An arginine in a β-strand of ApaG, the Co2+/Mg2+ efflux protein of Larsenimonas, presents two different features to a partner: a charged side chain and a backbone available for hydrogen bonding. Around it lie small hydrophobic residues and glycines, and this surface is the target of a 113-residue nanobody.

Target sequence: MIDDPAAVIDVRVSPEYVAEDSDLKEGSFVFNYDVEIHNHGEQEVQLLRRYWRITQGSGQVQEVRGEGVVGEKPLIAGRGYFSYRSRAVMDCEVGVMEGSYTFSGDGGVEFEVSIPPFRLSPPNSVH

Starting nanobody: QVQLQESGGGLVQPGGSLRLSCAASGTIASIASAGWYRQAPGKERELVASINVGGTTKYAESVEGRFTISRDNVKNTLYLQMNSLKPEDTAMYYCRDFFWDSWGQGTQVTVSS

A model of the two together, with the target as the first chain:
């Protein structure tokens, strides 16, 4: 268990609804999300690729696969971290994001870290 | 998805200026974090300029001070103002949306006397 390179990578995602950039008349709901990636291991890793699955309240499912994040393939030192902010635009008030990152670790070995589903919703939007 | 279309390329003399545009379209199109890349013949595609969600910009050393990236959130359009153009700036220029990992078709910039 401890020998799994993915086990020492901690991904934290903090979404925030951006009311001032959203347009309810046009059905546009904007969310920023802050990502922190903590490397609790001793070896440097490099983020190579990302995958996102976005399931919107409308039933629409979108998938994104790409190189790096925010135009970068960051090197994350042992005991270090990397953070970035990105944006998702939805056609519904509520959605779920989930995905994974692919890293390159010691010896160039690639491994995947899952990002558990998290909800995108405005504050107090239920009911 | 996001579709991206570049425009504004062309032939210009050394020392001249061009402004490239990249228009985003699609059901929920929005340009927030994006960049301009270029590819000269026989070379790899390289990042020229980028802008993040908060508006912070980064530039390749070869263009810093001459190029300015900006965006218009109302028009969902990314811009690259290119001043003091040099022959080595000759390339196909592409925009890229970093969230969708979408690329435009490219617009040619040729700097020649």
């Amino acid at each position: 268990m401890i020998d799994d390179p993915a086990a020492v990578i901690d991904v934290r995602v903090s979404p925030e609804y951006v009311a001032e950039d959203s347009d309810l008349k046009e059905g546009s709901f904007v969310f920023n999300y802050d990502v922190e990636i903590h490397n609790h291991g001793e070896q440097e890793v490099q983020l190579l690729r990302r995958y996102w699955r976005i399931t919107q309240g409308s039933g629409q499912v979108q998938e994104v696969r790409g190189e790096g994040v925010v135009g970068e393939k960051p090197l994350i030192a042992g005991r270090g971290y990397f953070s970035y902010r990105s944006r998702a635009v939805m056609d519904c008030e509520v959605g779920v994001m989930e995905g994974s990152y692919t890293f390159s670790g010691d010896g160039g070995v690639e491994f995947e870290v899952s990002i558990p589903p998290f909800r995108l919703s405005p504050p107090n939007s239920v009911h | 998805q996001v579709q991206l279309q570049e425009s504004g390329g062309g032939l210009v003399q050394p020392g001249g200026s061009l402004r490239l545009s990249c228009a985003a379209s699609g059901t929920i199109a929005s340009i927030a974090s994006a960049g301009w890349y270029r590819q000269a013949p026989g070379k790899e595609r390289e990042l020229v300029a980028s802008i993040n969600v908060g508006g912070t910009t980064k530039y390749a050393e070869s263009v810093e001070g001459r190029f300015t990236i900006s965006r218009d959130n109302v028009k969902n359009t990314l811009y690259l103002q290119m001043n003091s153009l040099k022959p080595e700036d000759t390339a196909m220029y592409y925009c890229r949306d970093f969230f969708w990992d979408s690329w435009g078709q490219g617009t040619q910039v040729t700097v020649s006397s």

Numbering runs sequentially along each chain and follows no antibody scheme. All structures and effects here are computed, and none has been confirmed by experiment.

In the starting complex, Phe98 and Phe99 of the binder's CDR3 loop form backbone hydrogen bonds with that arginine, target Arg50. CDR1 reaches toward target Val89 and Met90, while CDR2 lies against the strand from target Arg85 to Arg87. Each trial makes one or more swaps in the template, the best binder so far.

Trial 1, Ala32Val/Arg96His/Phe99Leu, is predicted to diminish binding. In the template, Ala32 rests against target Arg87, Arg96 hydrogen-bonds to the backbone of target Glu67, and Phe99 sits among target Tyr33, Ile54, Val64 and Ala88. The variant cannot be placed reliably. Leucine may fill that hydrophobic patch less well than a ring, but the three swaps cannot be judged separately. The starting design remains the template.

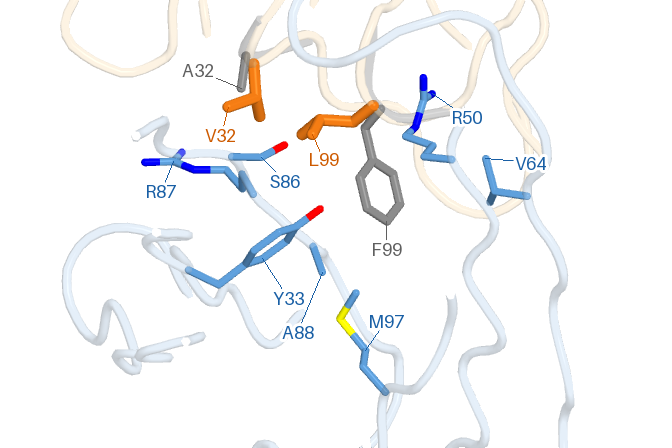
Phe99Leu and Ala32Val, with old side chains in gray, new ones in orange, and target residues including Tyr33, Val64 and Arg87 in blue. Here and below, any dashes link polar atoms that lie close in one sampled model; a bond that most other predictions lack is treated as absent in the text.

In trial 2, Asp101Ile has a negative predicted effect. The binder's aspartate lies against target Gly66 and hydrogen-bonds to the backbone of target Glu67. An isoleucine side chain cannot make such a bond, which may be why no dependable complex emerges.

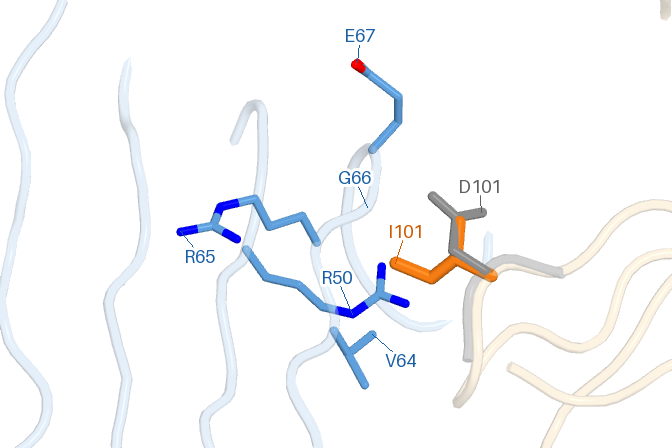
Asp101Ile beside target Arg50, Gly66 and Glu67.

Trial 3 introduces Gly54Phe, which is expected to reduce affinity. This CDR2 glycine has no persistent contact with the target, yet the binder's placement becomes uncertain without it. Lost contacts do not explain the result, though a bulky ring might disturb the loop's shape.

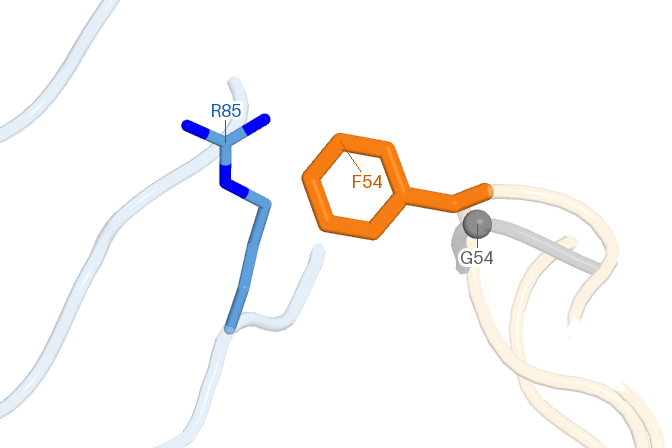
Gly54Phe with target Arg85.

With Ala29Leu/Ala32Pro/Phe98Asp, in trial 4, the nanobody is less likely to bind, by the model. Ala29 has no regular partner, Ala32 touches target Arg87, and Phe98 covers target Val70 and Gly71. No clear arrangement is found after the swaps. Proline could strain CDR1, and aspartate could be a poor substitute for the ring.

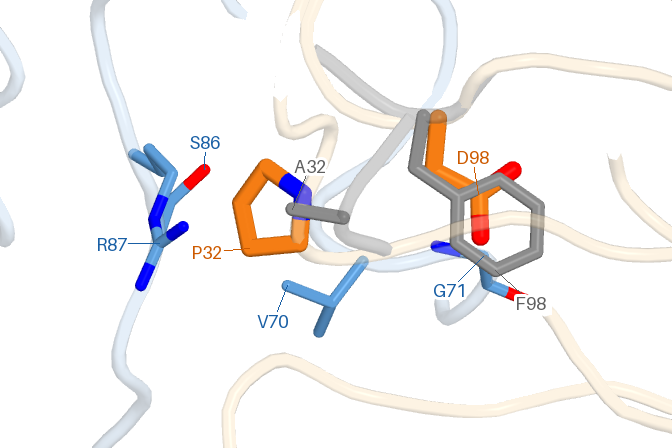
Phe98Asp and Ala32Pro with target Val70, Gly71, Ser86 and Arg87.

Trial 5 takes Phe98Asp alone, and it is predicted to be harmful. This swap is enough to leave the complex ill defined. A flat ring can lie across a valine and the exposed backbone of a glycine, whereas a short carboxylate probably covers less of that target loop and is costly to remove from water.

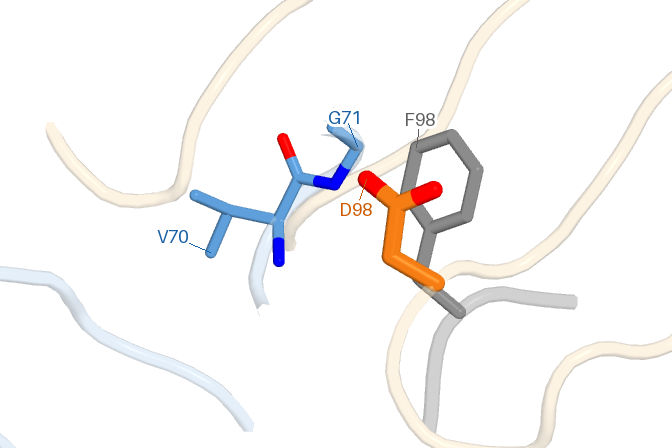
Phe98Asp beside target Val70 and Gly71.

Asp101Asn, in trial 6, is predicted to diminish binding. Asparagine keeps the aspartate's approximate size and can still form hydrogen bonds, yet the fit at target Gly66 and Glu67 is no longer reliably recovered. The position may depend on negative charge, or on the carboxylate's particular ability to accept hydrogen bonds.

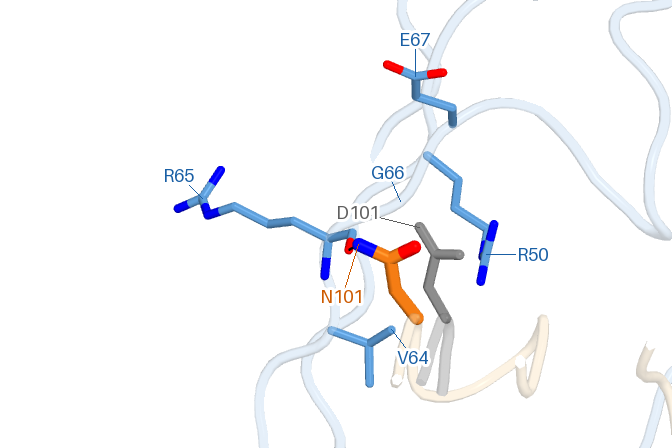
Asp101Asn with target Arg50 and the stretch from Val64 to Glu67.

For Phe99Ser, in trial 7, the predicted effect is negative. Serine retains the backbone atoms that bond to target Arg50, but it is too small and polar to replace a ring among target Tyr33, Ile54, Val64 and Ala88. The binder's position becomes doubtful, suggesting that the backbone pairing needs hydrophobic support.

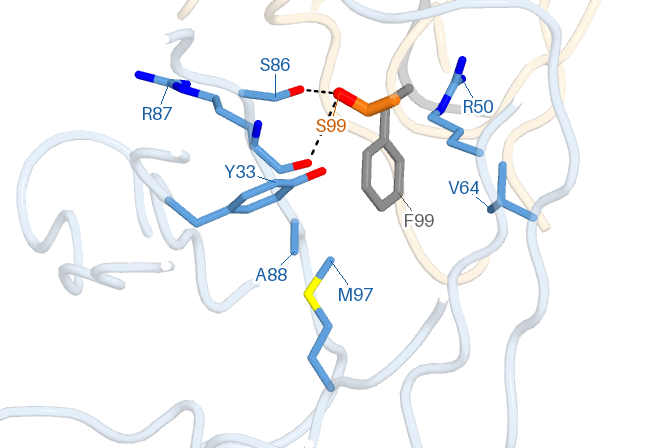
Phe99Ser among target Tyr33, Arg50, Val64 and Ala88.

Trial 8, Asp101Lys, is expected to reduce affinity. A long, positive side chain replaces the short acid at target Gly66 and Glu67, and no convincing complex results. Lysine cannot accept hydrogen bonds as aspartate does, and target Arg50 may repel it. The template is still the starting design.

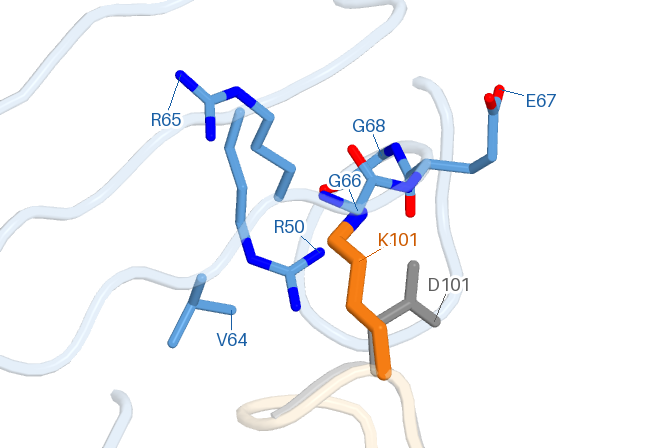
Asp101Lys with target Arg50, Arg65, Gly66 and Glu67.

In trial 9, Phe98Tyr is predicted to boost binding. Tyrosine preserves both the backbone bond to target Arg50 and the contact with target Val70 and Gly71, consistent with a preference for an aromatic ring here. The contacts do not explain the gain: the hydroxyl finds no evident partner, and binder Arg96 loses its bond to target Glu67. This variant becomes the template.

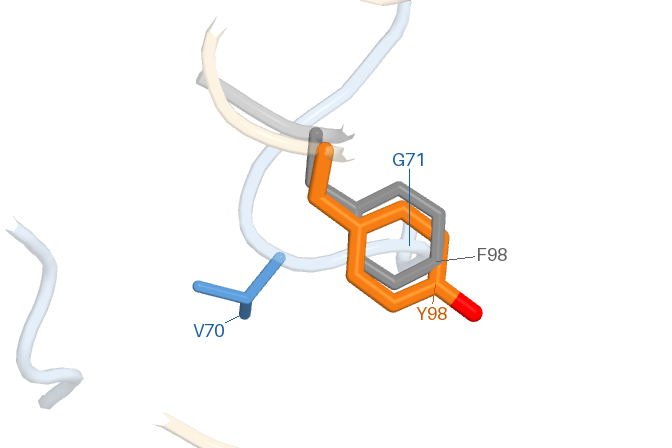
Phe98Tyr beside target Val70 and Gly71.

Lys58Val, in trial 10, has a strongly negative predicted effect. The CDR2 lysine forms a salt bridge with target Glu72, for which valine has neither the reach nor the charge. Losing that pairing plausibly explains why the variant has no settled orientation, and the template keeps its lysine.

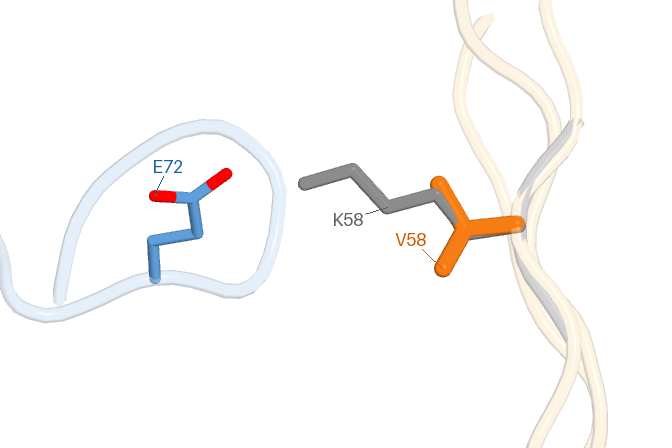
Lys58Val with target Glu72.

Trial 11 introduces Trp100Tyr, which is expected to enhance affinity. The template's tryptophan leans on target Val64. Tyrosine maintains that contact and adds a hydrogen bond to target Gln62, so a smaller ring with a polar tip seems to suit this partly polar surface. Tyr100 joins Tyr98 in the template.

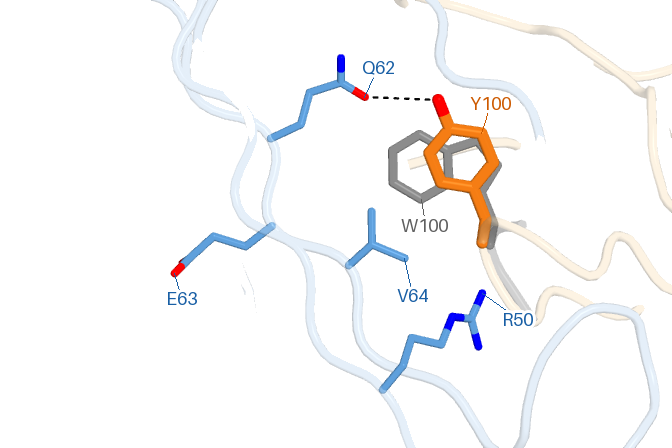
Trp100Tyr with target Arg50, Gln62, Glu63 and Val64.

Ser33Ala/Val53Ile/Gly54Asp, in trial 12, is predicted to be harmful. Alanine gives up the serine's glancing contact with target Val70. Isoleucine lies along target Arg85, Ser86 and Arg87 just as valine does, and Asp54 finds no lasting partner. These small differences do not identify a cause, and the template is unchanged.

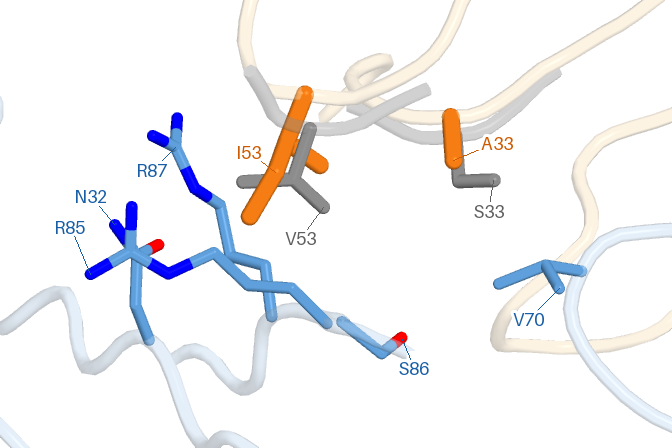
Val53Ile and Ser33Ala with target Asn32, Val70 and Arg85 to Arg87.

In trial 13, Arg96Tyr makes the nanobody much less likely to bind, by the model. In this template Arg96 only grazes target Glu67, yet the tyrosine variant cannot be positioned with any assurance. So light a contact hardly accounts for so large a loss. A rigid ring at the base of CDR3 may instead alter how the loop is presented.

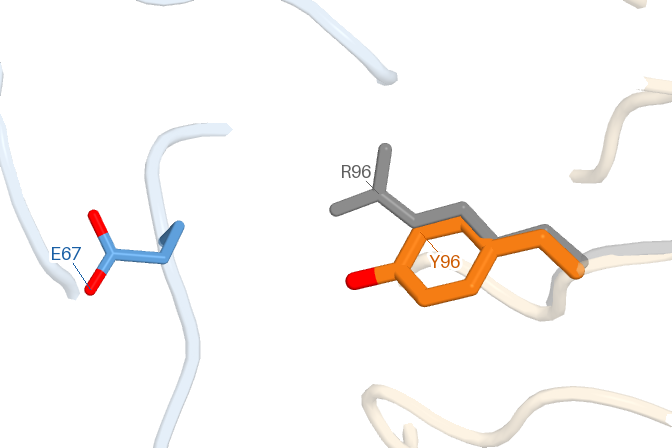
Arg96Tyr with target Glu67.

Trial 14, Ser33Glu/Tyr98Phe/Phe99Lys, is expected to reduce affinity sharply. It puts a charge where Ser33 brushes target Val70, restores the original ring at binder position 98, and substitutes lysine for the ring among target Tyr33, Val64 and Ala88. No trustworthy complex is obtained. A charge in that hydrophobic patch is a plausible cause, although the other swaps may contribute.

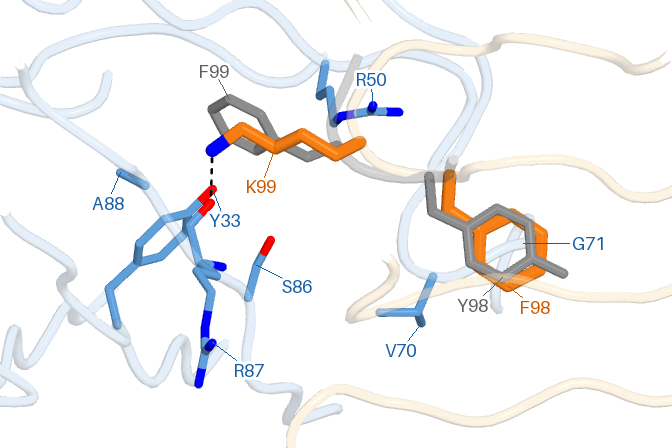
Phe99Lys and Tyr98Phe with target Tyr33, Arg50, Val70, Gly71 and Ala88.

Asp101Arg, in trial 15, is predicted to diminish binding greatly. The aspartate's fit against target Gly66 and the Glu67 backbone gives way to an undefined arrangement. Since isoleucine, asparagine and lysine also fare worse here, the position appears to favor a short acid specifically. The template remains that of trial 11.

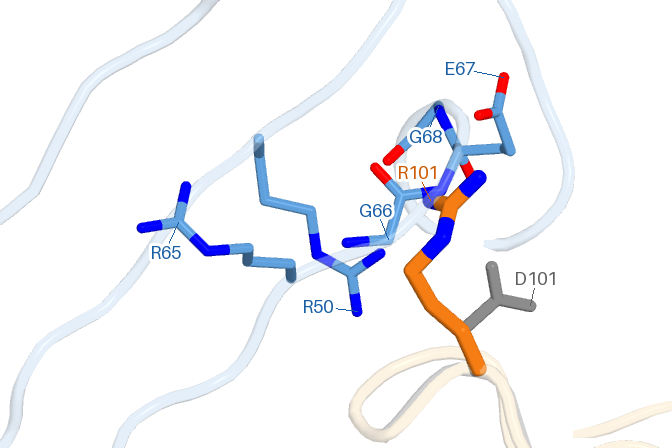
Asp101Arg with target Arg50 and the stretch from Arg65 to Gly68.

For Ser30Ile/Val53Ile/Gly54Asp, in trial 16, the predicted effect is positive. Ile53 keeps target Arg85 and Ser86 as neighbors and exchanges target Arg87 for Asn32. Ile30 loses the serine's contact with target Val89, Asp54 has no consistent partner, and binder Ile28 loses touch with target Met90 and Asp91. These contacts offer no clear reason for the gain. Trial 12 shares both CDR2 swaps, so the contrast points to adding Ile30, keeping Ser33, or both. All three swaps enter the template.

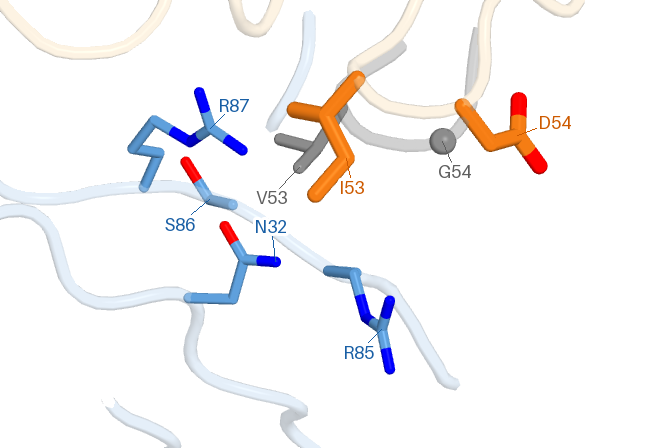
Val53Ile and Gly54Asp with target Asn32, Arg85, Ser86 and Arg87.

Trial 17, Ile28Leu, is predicted to be helpful. The template's isoleucine touches only target Val89, whereas leucine also reaches target Met90 and Asp91, and binder Ile30 now settles against Val89 too. Moving the side chain's branch one carbon outward seems to let CDR1 fit this surface more closely. The swap is kept.

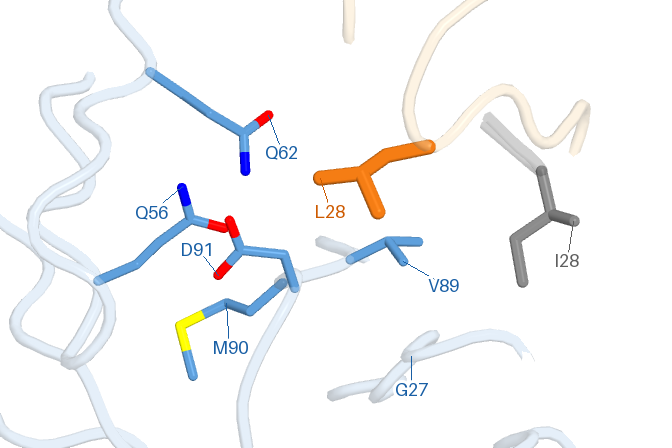
Ile28Leu with target residues including Gln62, Val89, Met90 and Asp91.

The best design overall carries Ile28Leu/Ser30Ile/Val53Ile/Gly54Asp/Phe98Tyr/Trp100Tyr. It is predicted to bind far better than the starting nanobody, with moderate confidence in the modelled interface.

Final sequence: QVQLQESGGGLVQPGGSLRLSCAASGTLAIIASAGWYRQAPGKERELVASINIDGTTKYAESVEGRFTISRDNVKNTLYLQMNSLKPEDTAMYYCRDYFYDSWGQGTQVTVSS

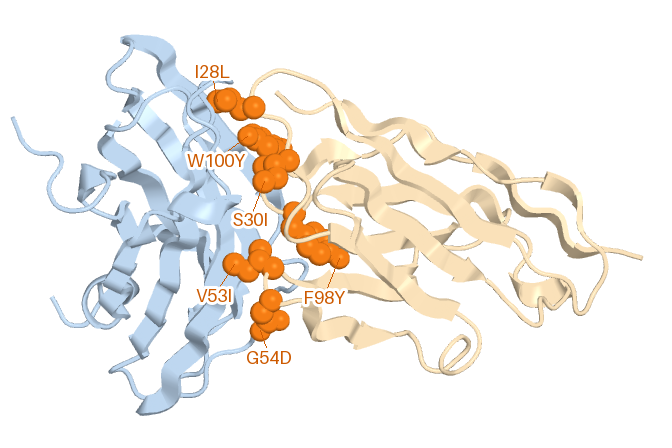
The whole final complex, with the target in pale blue, the binder in pale orange, and side chains that differ from the start as orange spheres.

Against this target, the predictions favor a CDR3 with a run of aromatic residues followed by a short acid. Binder positions 98 and 99 make backbone bonds with target Arg50, while Tyr98 covers target Val70 and Gly71 and Phe99 occupies the patch at target Tyr33, Val64 and Ala88. Tyrosine is preferred to tryptophan at position 100, against target Val64, although its bond to target Gln62 does not persist in the final complex. Binder Asp101 and Arg96 both bond to the backbone of target Glu67 and are best retained.

Around that core, the predictions favor aliphatic side chains: Leu28 and Ile30 near target Val89, and Ile53 along target Arg85 and Ser86. Of these, only Leu28 is supported by a single swap. Lysine is strongly preferred to valine at binder position 58, even though its salt bridge is absent from the final interface. The changes to avoid, by the model, are small polar or charged replacements for the rings at binder positions 98 and 99, loss of the acid at 101, and bulky rings at 54 or 96.